Nanobody mutations against PqqD

A glutamate at the start of a helix stood out in the binding site on PqqD (coenzyme PQQ synthesis protein D, from Bacillaceae), its charge lying beside a hydrophobic patch between helices. All structures and changes in binding described here were predicted by computation, not measured.

Target sequence: MAMGALANQYVTQAAGNVVSQMGSEKVMFNTARGKYYNLGETGGEIWDIMAGPVQIKDIVARLQETYNVSESECRYQVEVFLEMMRKEELIVLGE

Starting nanobody (VHH): QVQLVESGGGLVQSGDSLRLSCTASGRTNIIYKMGWYRQAPGKRRELVADIYNNGRTNYADSVKGRFTISRDNTKDTVYLQMNSLKPEDTAVYYCNARILFETDGYWGKGTQVTVSS

Modelled complex:
Amino acid sequence: MAMGALANQYVTQAAGNVVSQMGSEKVMFNTARGKYYNLGETGGEIWDIMAGPVQIKDIVARLQETYNVSESECRYQVEVFLEMMRKEELIVLGE
Amino acid sequence: QVQLVESGGGLVQSGDSLRLSCTASGRTNIIYKMGWYRQAPGKRRELVADIYNNGRTNYADSVKGRFTISRDNTKDTVYLQMNSLKPEDTAVYYCNARILFETDGYWGKGTQVTVSS
């Protein structure tokens, strides 16, 4: 699978989660499944970015700008994190 | 994947200064923040200071104006300059490196700082 194909995909928050800010980090509760998720600092930042539909490449660009990390490693880590969120049904993928 | 090596702890008197250092090795290209935490006996580990890759810093209120966090040009070594030390600063000081999407990151083994009156 080409990594570049995922970059143009849109993602957004799924409904049904209650989010609390705890210092610089976020903790989330999914009401339907009764499950807690610790998003941390950088996961919480991505969550906020996905309040509206956003392309994965733009998430990567925002994190690079904010944290000054290498592009390829940042992209990889974002994609791994978003796949976990997709499996837990916390995000919605779009076209 | 990331190893942290601390140095610079010791026993000093009230009013003295110490400088701690922490060097990261391994997969350091995904570290976005490094910092220092401390834990005194019977207390919870607390943030002392941290520094982001972009240079932004944070300090606990109890150390503002006395402690300064900085790092070298490679961004793999951070320093904590501790001035005007007080007995209340006595603790084990731990280096921490945070990486993207991990909530805890990597920790050093800690270095003891003891400030006698």

Numbering runs sequentially along each chain, without an antibody scheme. In the starting model, that glutamate, the target's E41, formed a salt bridge with the binder's K33 and hydrogen bonds with its Y32 and Y52. The binder's R27 and R98 paired with the target's E73 and E25, respectively. Every mutation was made in the binder and judged against the incumbent, the best design up to that point.

Trial 1. F101I lowered predicted affinity. In CDR3, F101 had filled the target's hydrophobic patch, contacting T42, G43, I46, L63, Q77, V78 and F81, while its backbone hydrogen-bonded to T42. The variant could not be placed reliably. Isoleucine is hydrophobic too, but its branch next to the backbone may have fitted poorly.

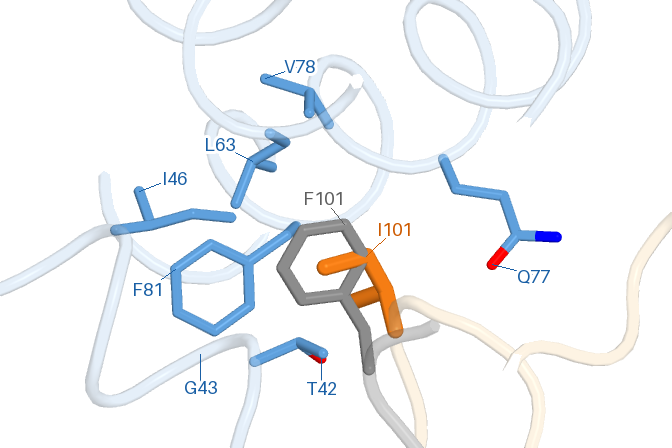
F101I, with the old side chain gray, the new one orange and target residues, including T42, I46 and F81, blue. Only one of the repeated predictions is pictured each time, with dashes for its possible hydrogen bonds; only those that persist from model to model count as bonds in the text.

Trial 2. Y52W ranked far lower, with no dependable model of the complex. The CDR2 tyrosine had lain against the target's E41 and Y67 and hydrogen-bonded to E41. Tryptophan lacks that hydroxyl, and its larger ring probably could not sit the same way.

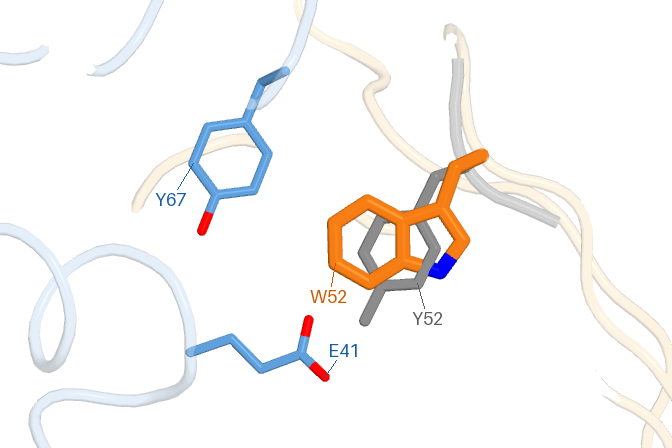
Y52W beside the target's E41 and Y67.

Trial 3. With I30F, predicted affinity fell sharply. I30, in CDR1, had rested against the target's E73. The variant's placement was uncertain, but an aromatic ring may have been too bulky against this helix.

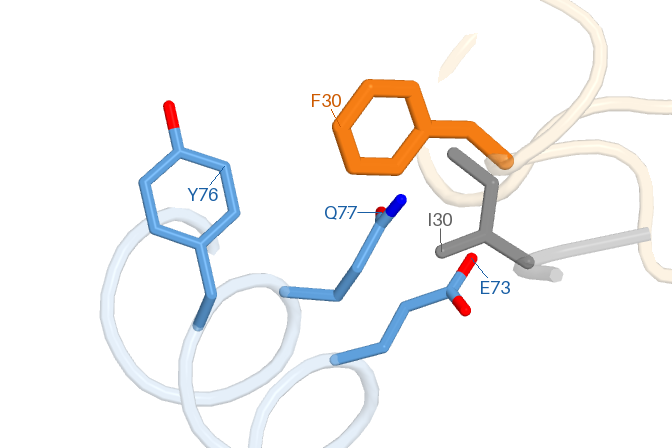
I30F with the target's E73, Y76 and Q77.

Trial 4. I30R ranked lower. Arginine could in principle have paired with the target's E73, but no trustworthy complex emerged. A compact side chain seemed to suit this position better than a long one, even with a complementary charge.

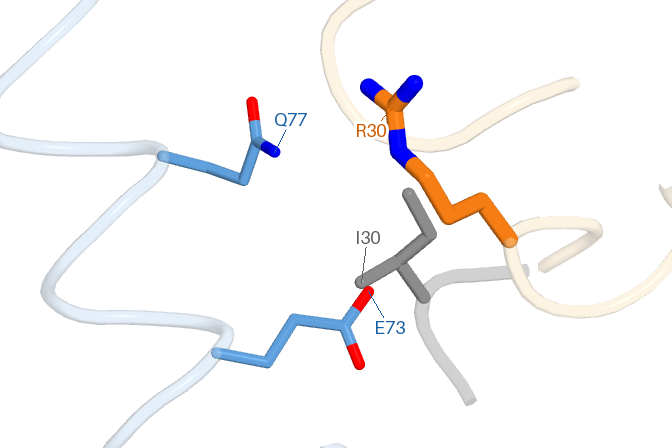
I30R near the target's E73 and Q77.

Trial 5. F101L raised predicted affinity and became the incumbent. Leucine kept the backbone hydrogen bond to the target's T42 and the contacts with T42, I46, Q77, V78 and F81. It gave up G43 and L63, and the binder's L100 lost touch with Q77. The lost contacts do not explain a gain, but leucine, branching farther out than isoleucine, may have fitted the patch more comfortably.

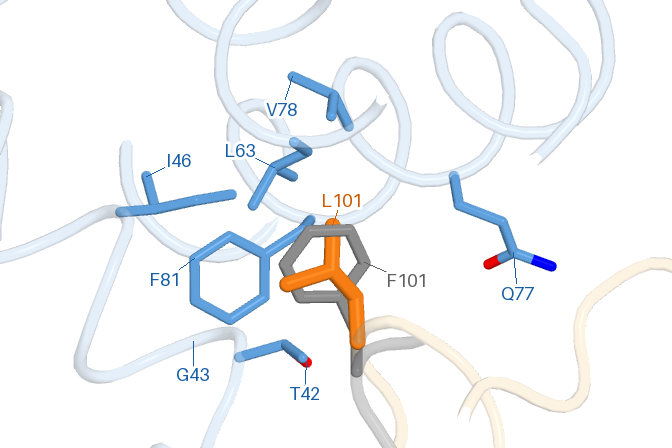
F101L among the target's T42, I46, L63, V78 and F81.

Trial 6. N29L ranked higher and was carried forward. N29, in CDR1, had leaned on the target's E73, whereas leucine only grazed Q77. Elsewhere, the binder's I30 gained contact with V69, its N53 met N68 and hydrogen-bonded to that residue's backbone, and its L100 left C74. Any benefit probably came from this resettling of the loops.

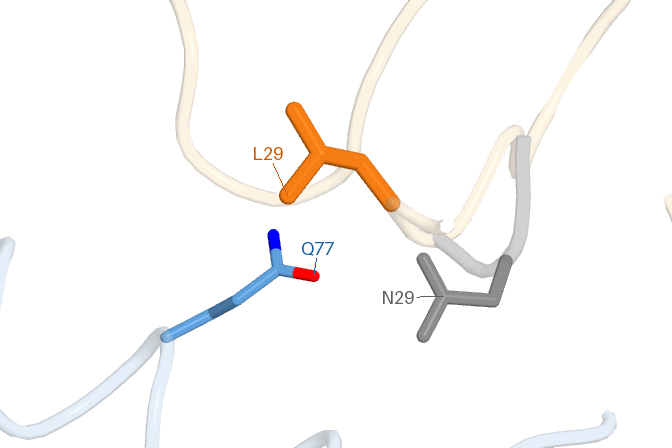
N29L near the target's Q77, with the old binder laid onto the new pose.

Trial 7. Together, T28F, L29D and I99S gave much lower predicted affinity and no reliable complex. T28 had made no lasting target contact, and L29 and I99 had only brushed the target's Q77. Aspartate near the target's E73 may have been repelled, but the mutations could not be separated.

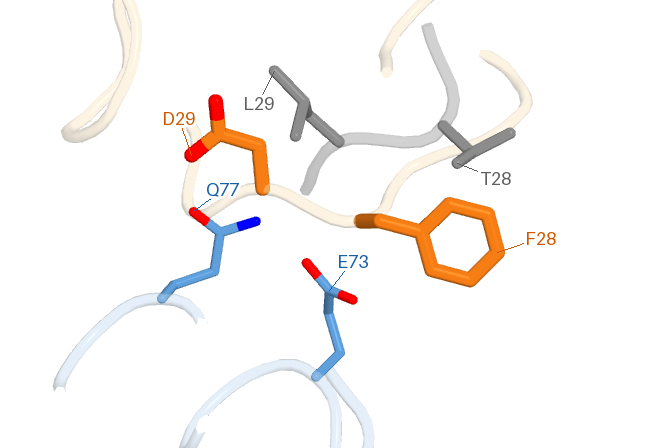
L29D and T28F with the target's E73 and Q77.

Trial 8. I99L ranked far lower and left the binder's placement uncertain. I99's faint contact with the target's Q77 does not explain such a loss. Isoleucine may instead have supported the shape of CDR3.

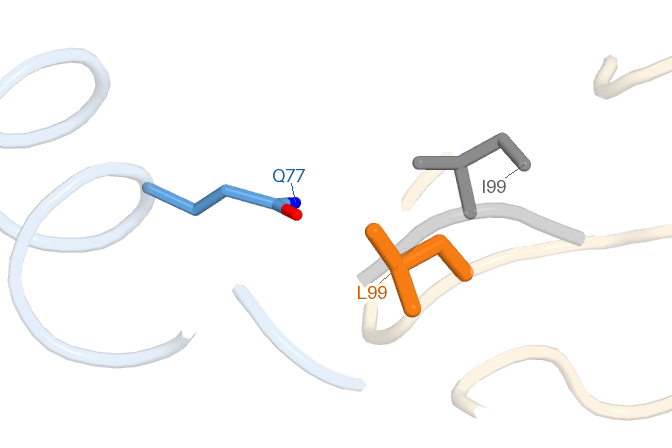
I99L near the target's Q77, with the variant laid onto the earlier pose.

Trial 9. Predicted affinity was much lower with G105A. Neither residue held a contact with the target at this CDR3 position, yet the binder shifted and its T103 lost the target's N38. The added methyl group may have altered the loop in this sequence context.

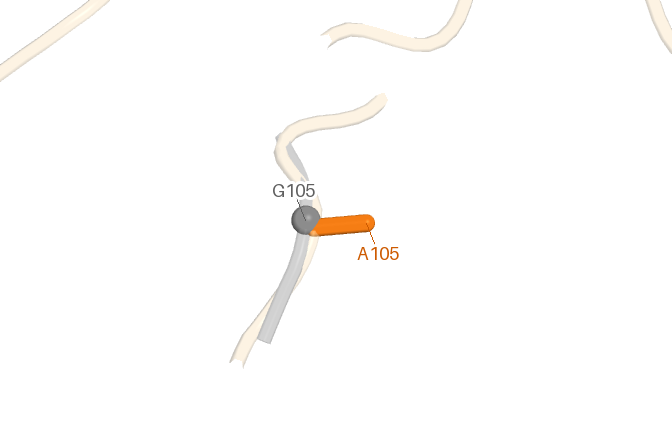
G105A, with the old binder laid onto the new pose and no target residue close enough to draw.

Trial 10. The combination of N53T, L101G and T103N ranked far lower, without a credible complex. N53 had hydrogen-bonded to the target's N68 backbone, L101 had occupied the hydrophobic patch, and T103 had lain against N38 and L39. Glycine would leave the patch empty, though its share of the loss was not isolated.

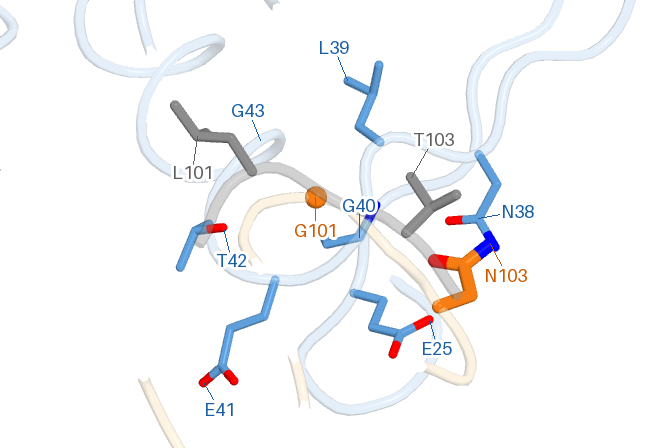
L101G and T103N with the target's E25 and N38 through G43, the variant laid onto the earlier pose.

Trial 11. T103N alone also cut predicted affinity steeply, and the variant could not be positioned with confidence. Threonine offers a methyl group to the target's strand at N38 and L39. The more polar asparagine may have lacked the nonpolar surface needed there.

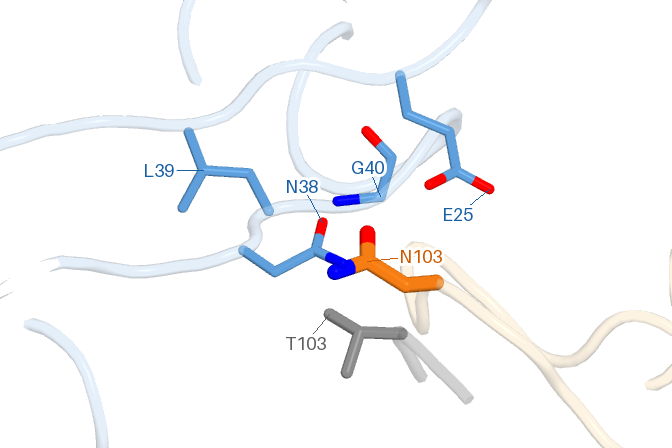
T103N beside the target's N38 and L39, with the variant laid onto the earlier pose.

Trial 12. N53W ranked far below the incumbent and gave no dependable structure. The CDR2 asparagine had sat against the target's N68 and hydrogen-bonded to its backbone. A bulky indole was probably ill suited to such a close polar contact.

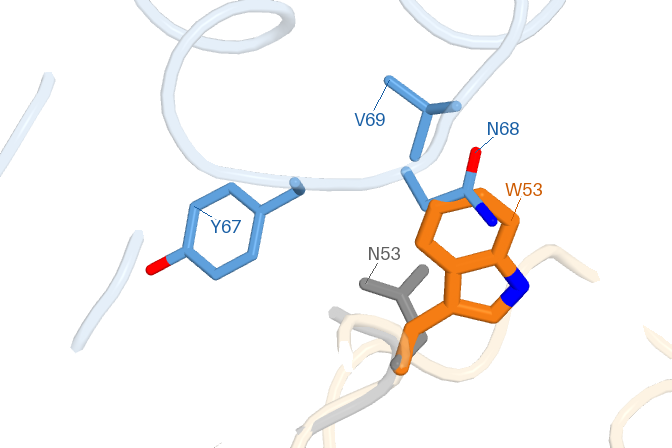
N53W by the target's Y67, N68 and V69, with the variant laid onto the earlier pose.

Trial 13. Combining L29N, Y32M and N53R lowered predicted affinity greatly, leaving the binding mode unresolved. L29N undid an earlier gain. Methionine removed the hydroxyl that Y32 had offered the target's E41 and the ring that had met T42 and Y67, while arginine replaced the small partner of N68. Any of these could have contributed.

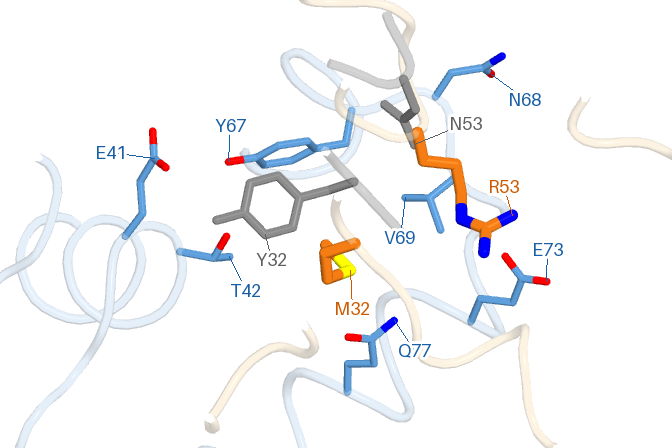
Y32M and N53R with the target's E41, T42, Y67 and N68.

Trial 14. A variant carrying I30L, Y32F and T103R ranked far lower and had no reliable placement. I30 had contacted the target's V69, E73 and Q77, with its backbone hydrogen-bonded to Q77. Phenylalanine could not keep Y32's hydrogen bond to E41, and arginine brought length and charge to where T103 had met N38 and L39. No single cause was established.

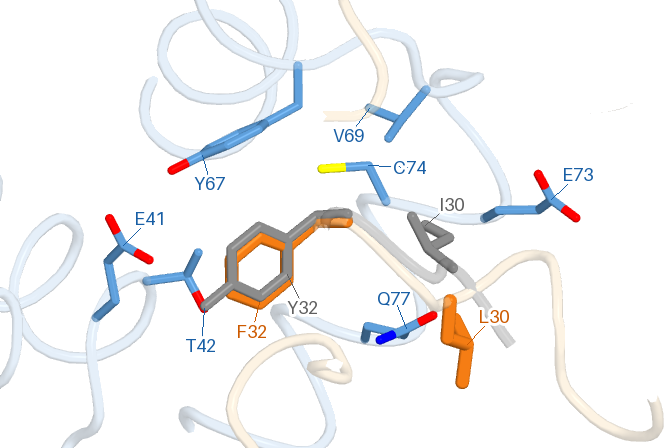
I30L and Y32F with the target's E41, Y67, E73 and Q77, the variant laid onto the earlier pose.

Trial 15. L101V brought a large drop in predicted affinity and an uncertain complex. Valine branches next to the backbone, like isoleucine, and is shorter still. It probably could not reach the target's I46, V78 and F81 as leucine had.

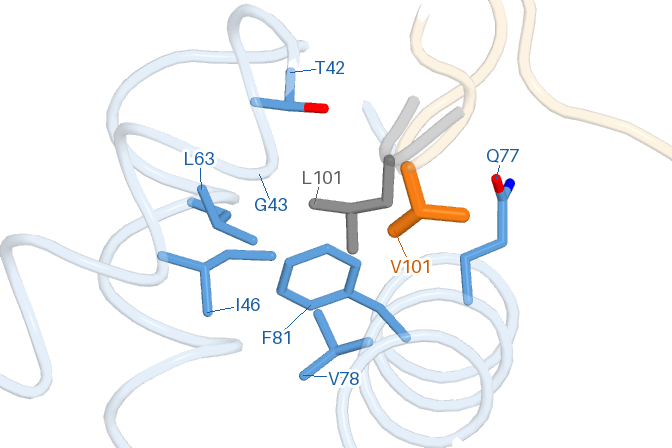
L101V facing the target's T42, I46, V78 and F81.

Trial 16. L29A, I30V and T103L ranked about level with the incumbent, which stayed. A29 skimmed the target's V69, S70 and E73; V30 kept only E73, and L103 only N38. Meanwhile, the binder's N53 gained contact with Y67, its L100 regained C74, and its E102 hydrogen-bonded to Q77. Gains and losses may have cancelled.

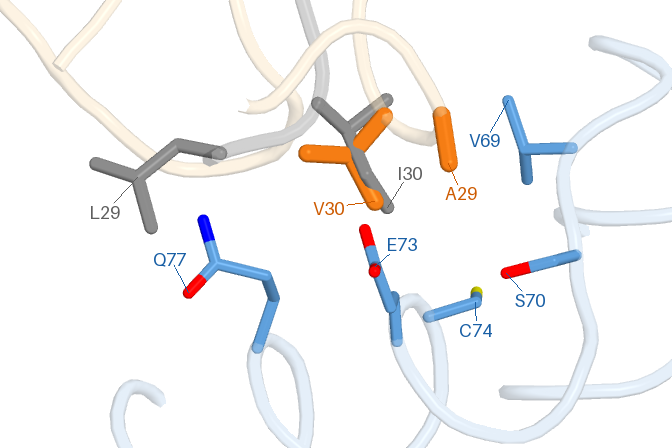
I30V and L29A with the target's V69, S70, E73 and Q77.

Trial 17. With L29S, D104E and G105A, predicted affinity was higher, and all three were carried forward. Serine hydrogen-bonded to the target's E73, where leucine had merely grazed Q77. Positions 104 and 105 had no persistent target contact before or after. The binder's L100 regained C74 and its I30 lost V69. The new hydrogen bond was a plausible contributor, though not isolated. G105A had been costly alone, so its effect apparently depended on the accompanying mutations.

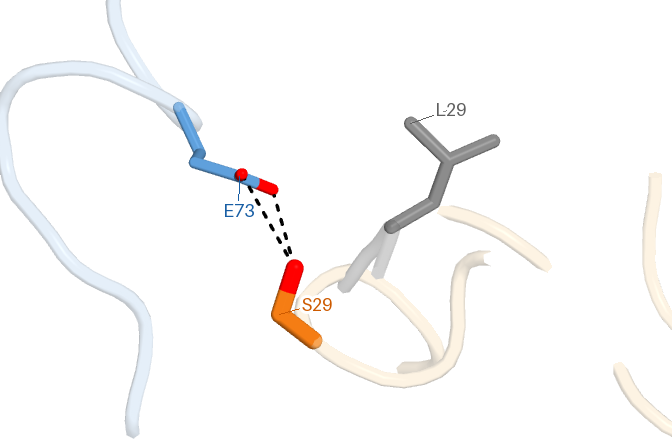
L29S beside the target's E73, with the old binder laid onto the new pose.

Trial 18. Y32I ranked far lower. Tyrosine had hydrogen-bonded to the target's E41 and lain against E41, T42 and Y67; isoleucine retained only Y67. The binder's L100 also lost Y67 and its backbone hydrogen bond to Q77. This suggested that Y32 both anchored CDR1 and helped seat CDR3.

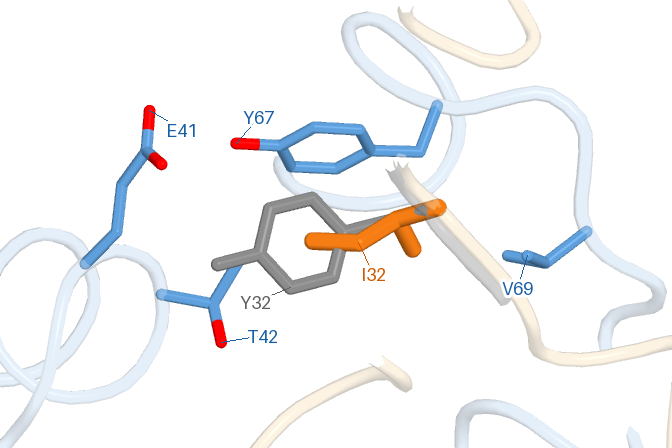
Y32I with the target's E41, T42 and Y67.

Trial 19. R27H, S29R and L100F together lowered predicted affinity. R27 had by then only brushed the target's Q77. Neither H27 nor R29 held a target contact, so the hydrogen bond to E73 disappeared. F100 kept L100's contacts with T42, Y67 and C74 and added L63 and Q77, but lacked the backbone hydrogen bond to Q77. The binder's I30 traded Q77 for V69. The lost hydrogen bonds may have outweighed the broader contact.

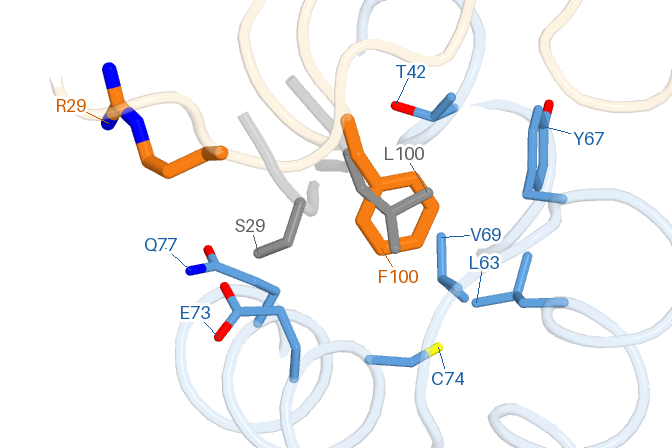
L100F and S29R with the target's T42, L63, Y67, E73 and Q77.

The best design overall came from trial 17. It differed from the start by N29S, F101L, D104E and G105A, ranked far higher, and had a confidently modelled interface.

Final sequence: QVQLVESGGGLVQSGDSLRLSCTASGRTSIIYKMGWYRQAPGKRRELVADIYNNGRTNYADSVKGRFTISRDNTKDTVYLQMNSLKPEDTAVYYCNARILLETEAYWGKGTQVTVSS

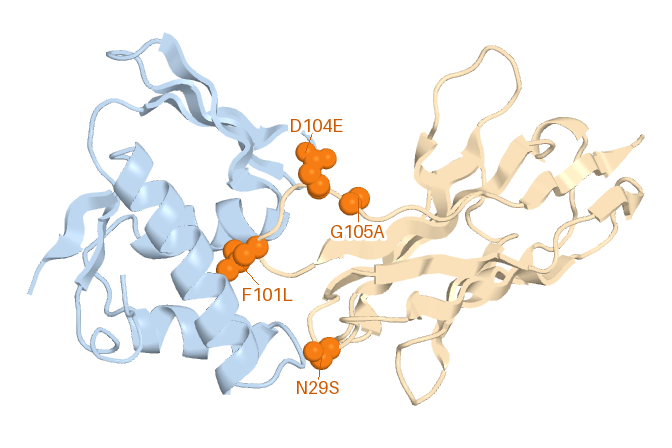
The final complex, with the target pale blue, the binder pale orange and side chains differing from the start as orange spheres.

The predictions favored a binder that surrounded the target's E41 with hydrogen-bonding tyrosines at 32 and 52 and a lysine at 33. They favored leucine at binder position 101 for the patch around the target's I46, V78 and F81, with L100 alongside against T42, Y67 and C74. At the edges, the best model used a small hydroxyl at 29 and a compact I30 against the target's E73, asparagines at 53 and 54 against the backbone of N68 and T66, R98 against E25, and T103 against N38 and L39.

The predictions disfavored replacing either tyrosine, bulky residues at binder positions 30 and 53, short or beta-branched residues at 101, and asparagine at 103. They also argued for caution at CDR3 positions 99 and 105, where small mutations had large computed effects despite little or no target contact.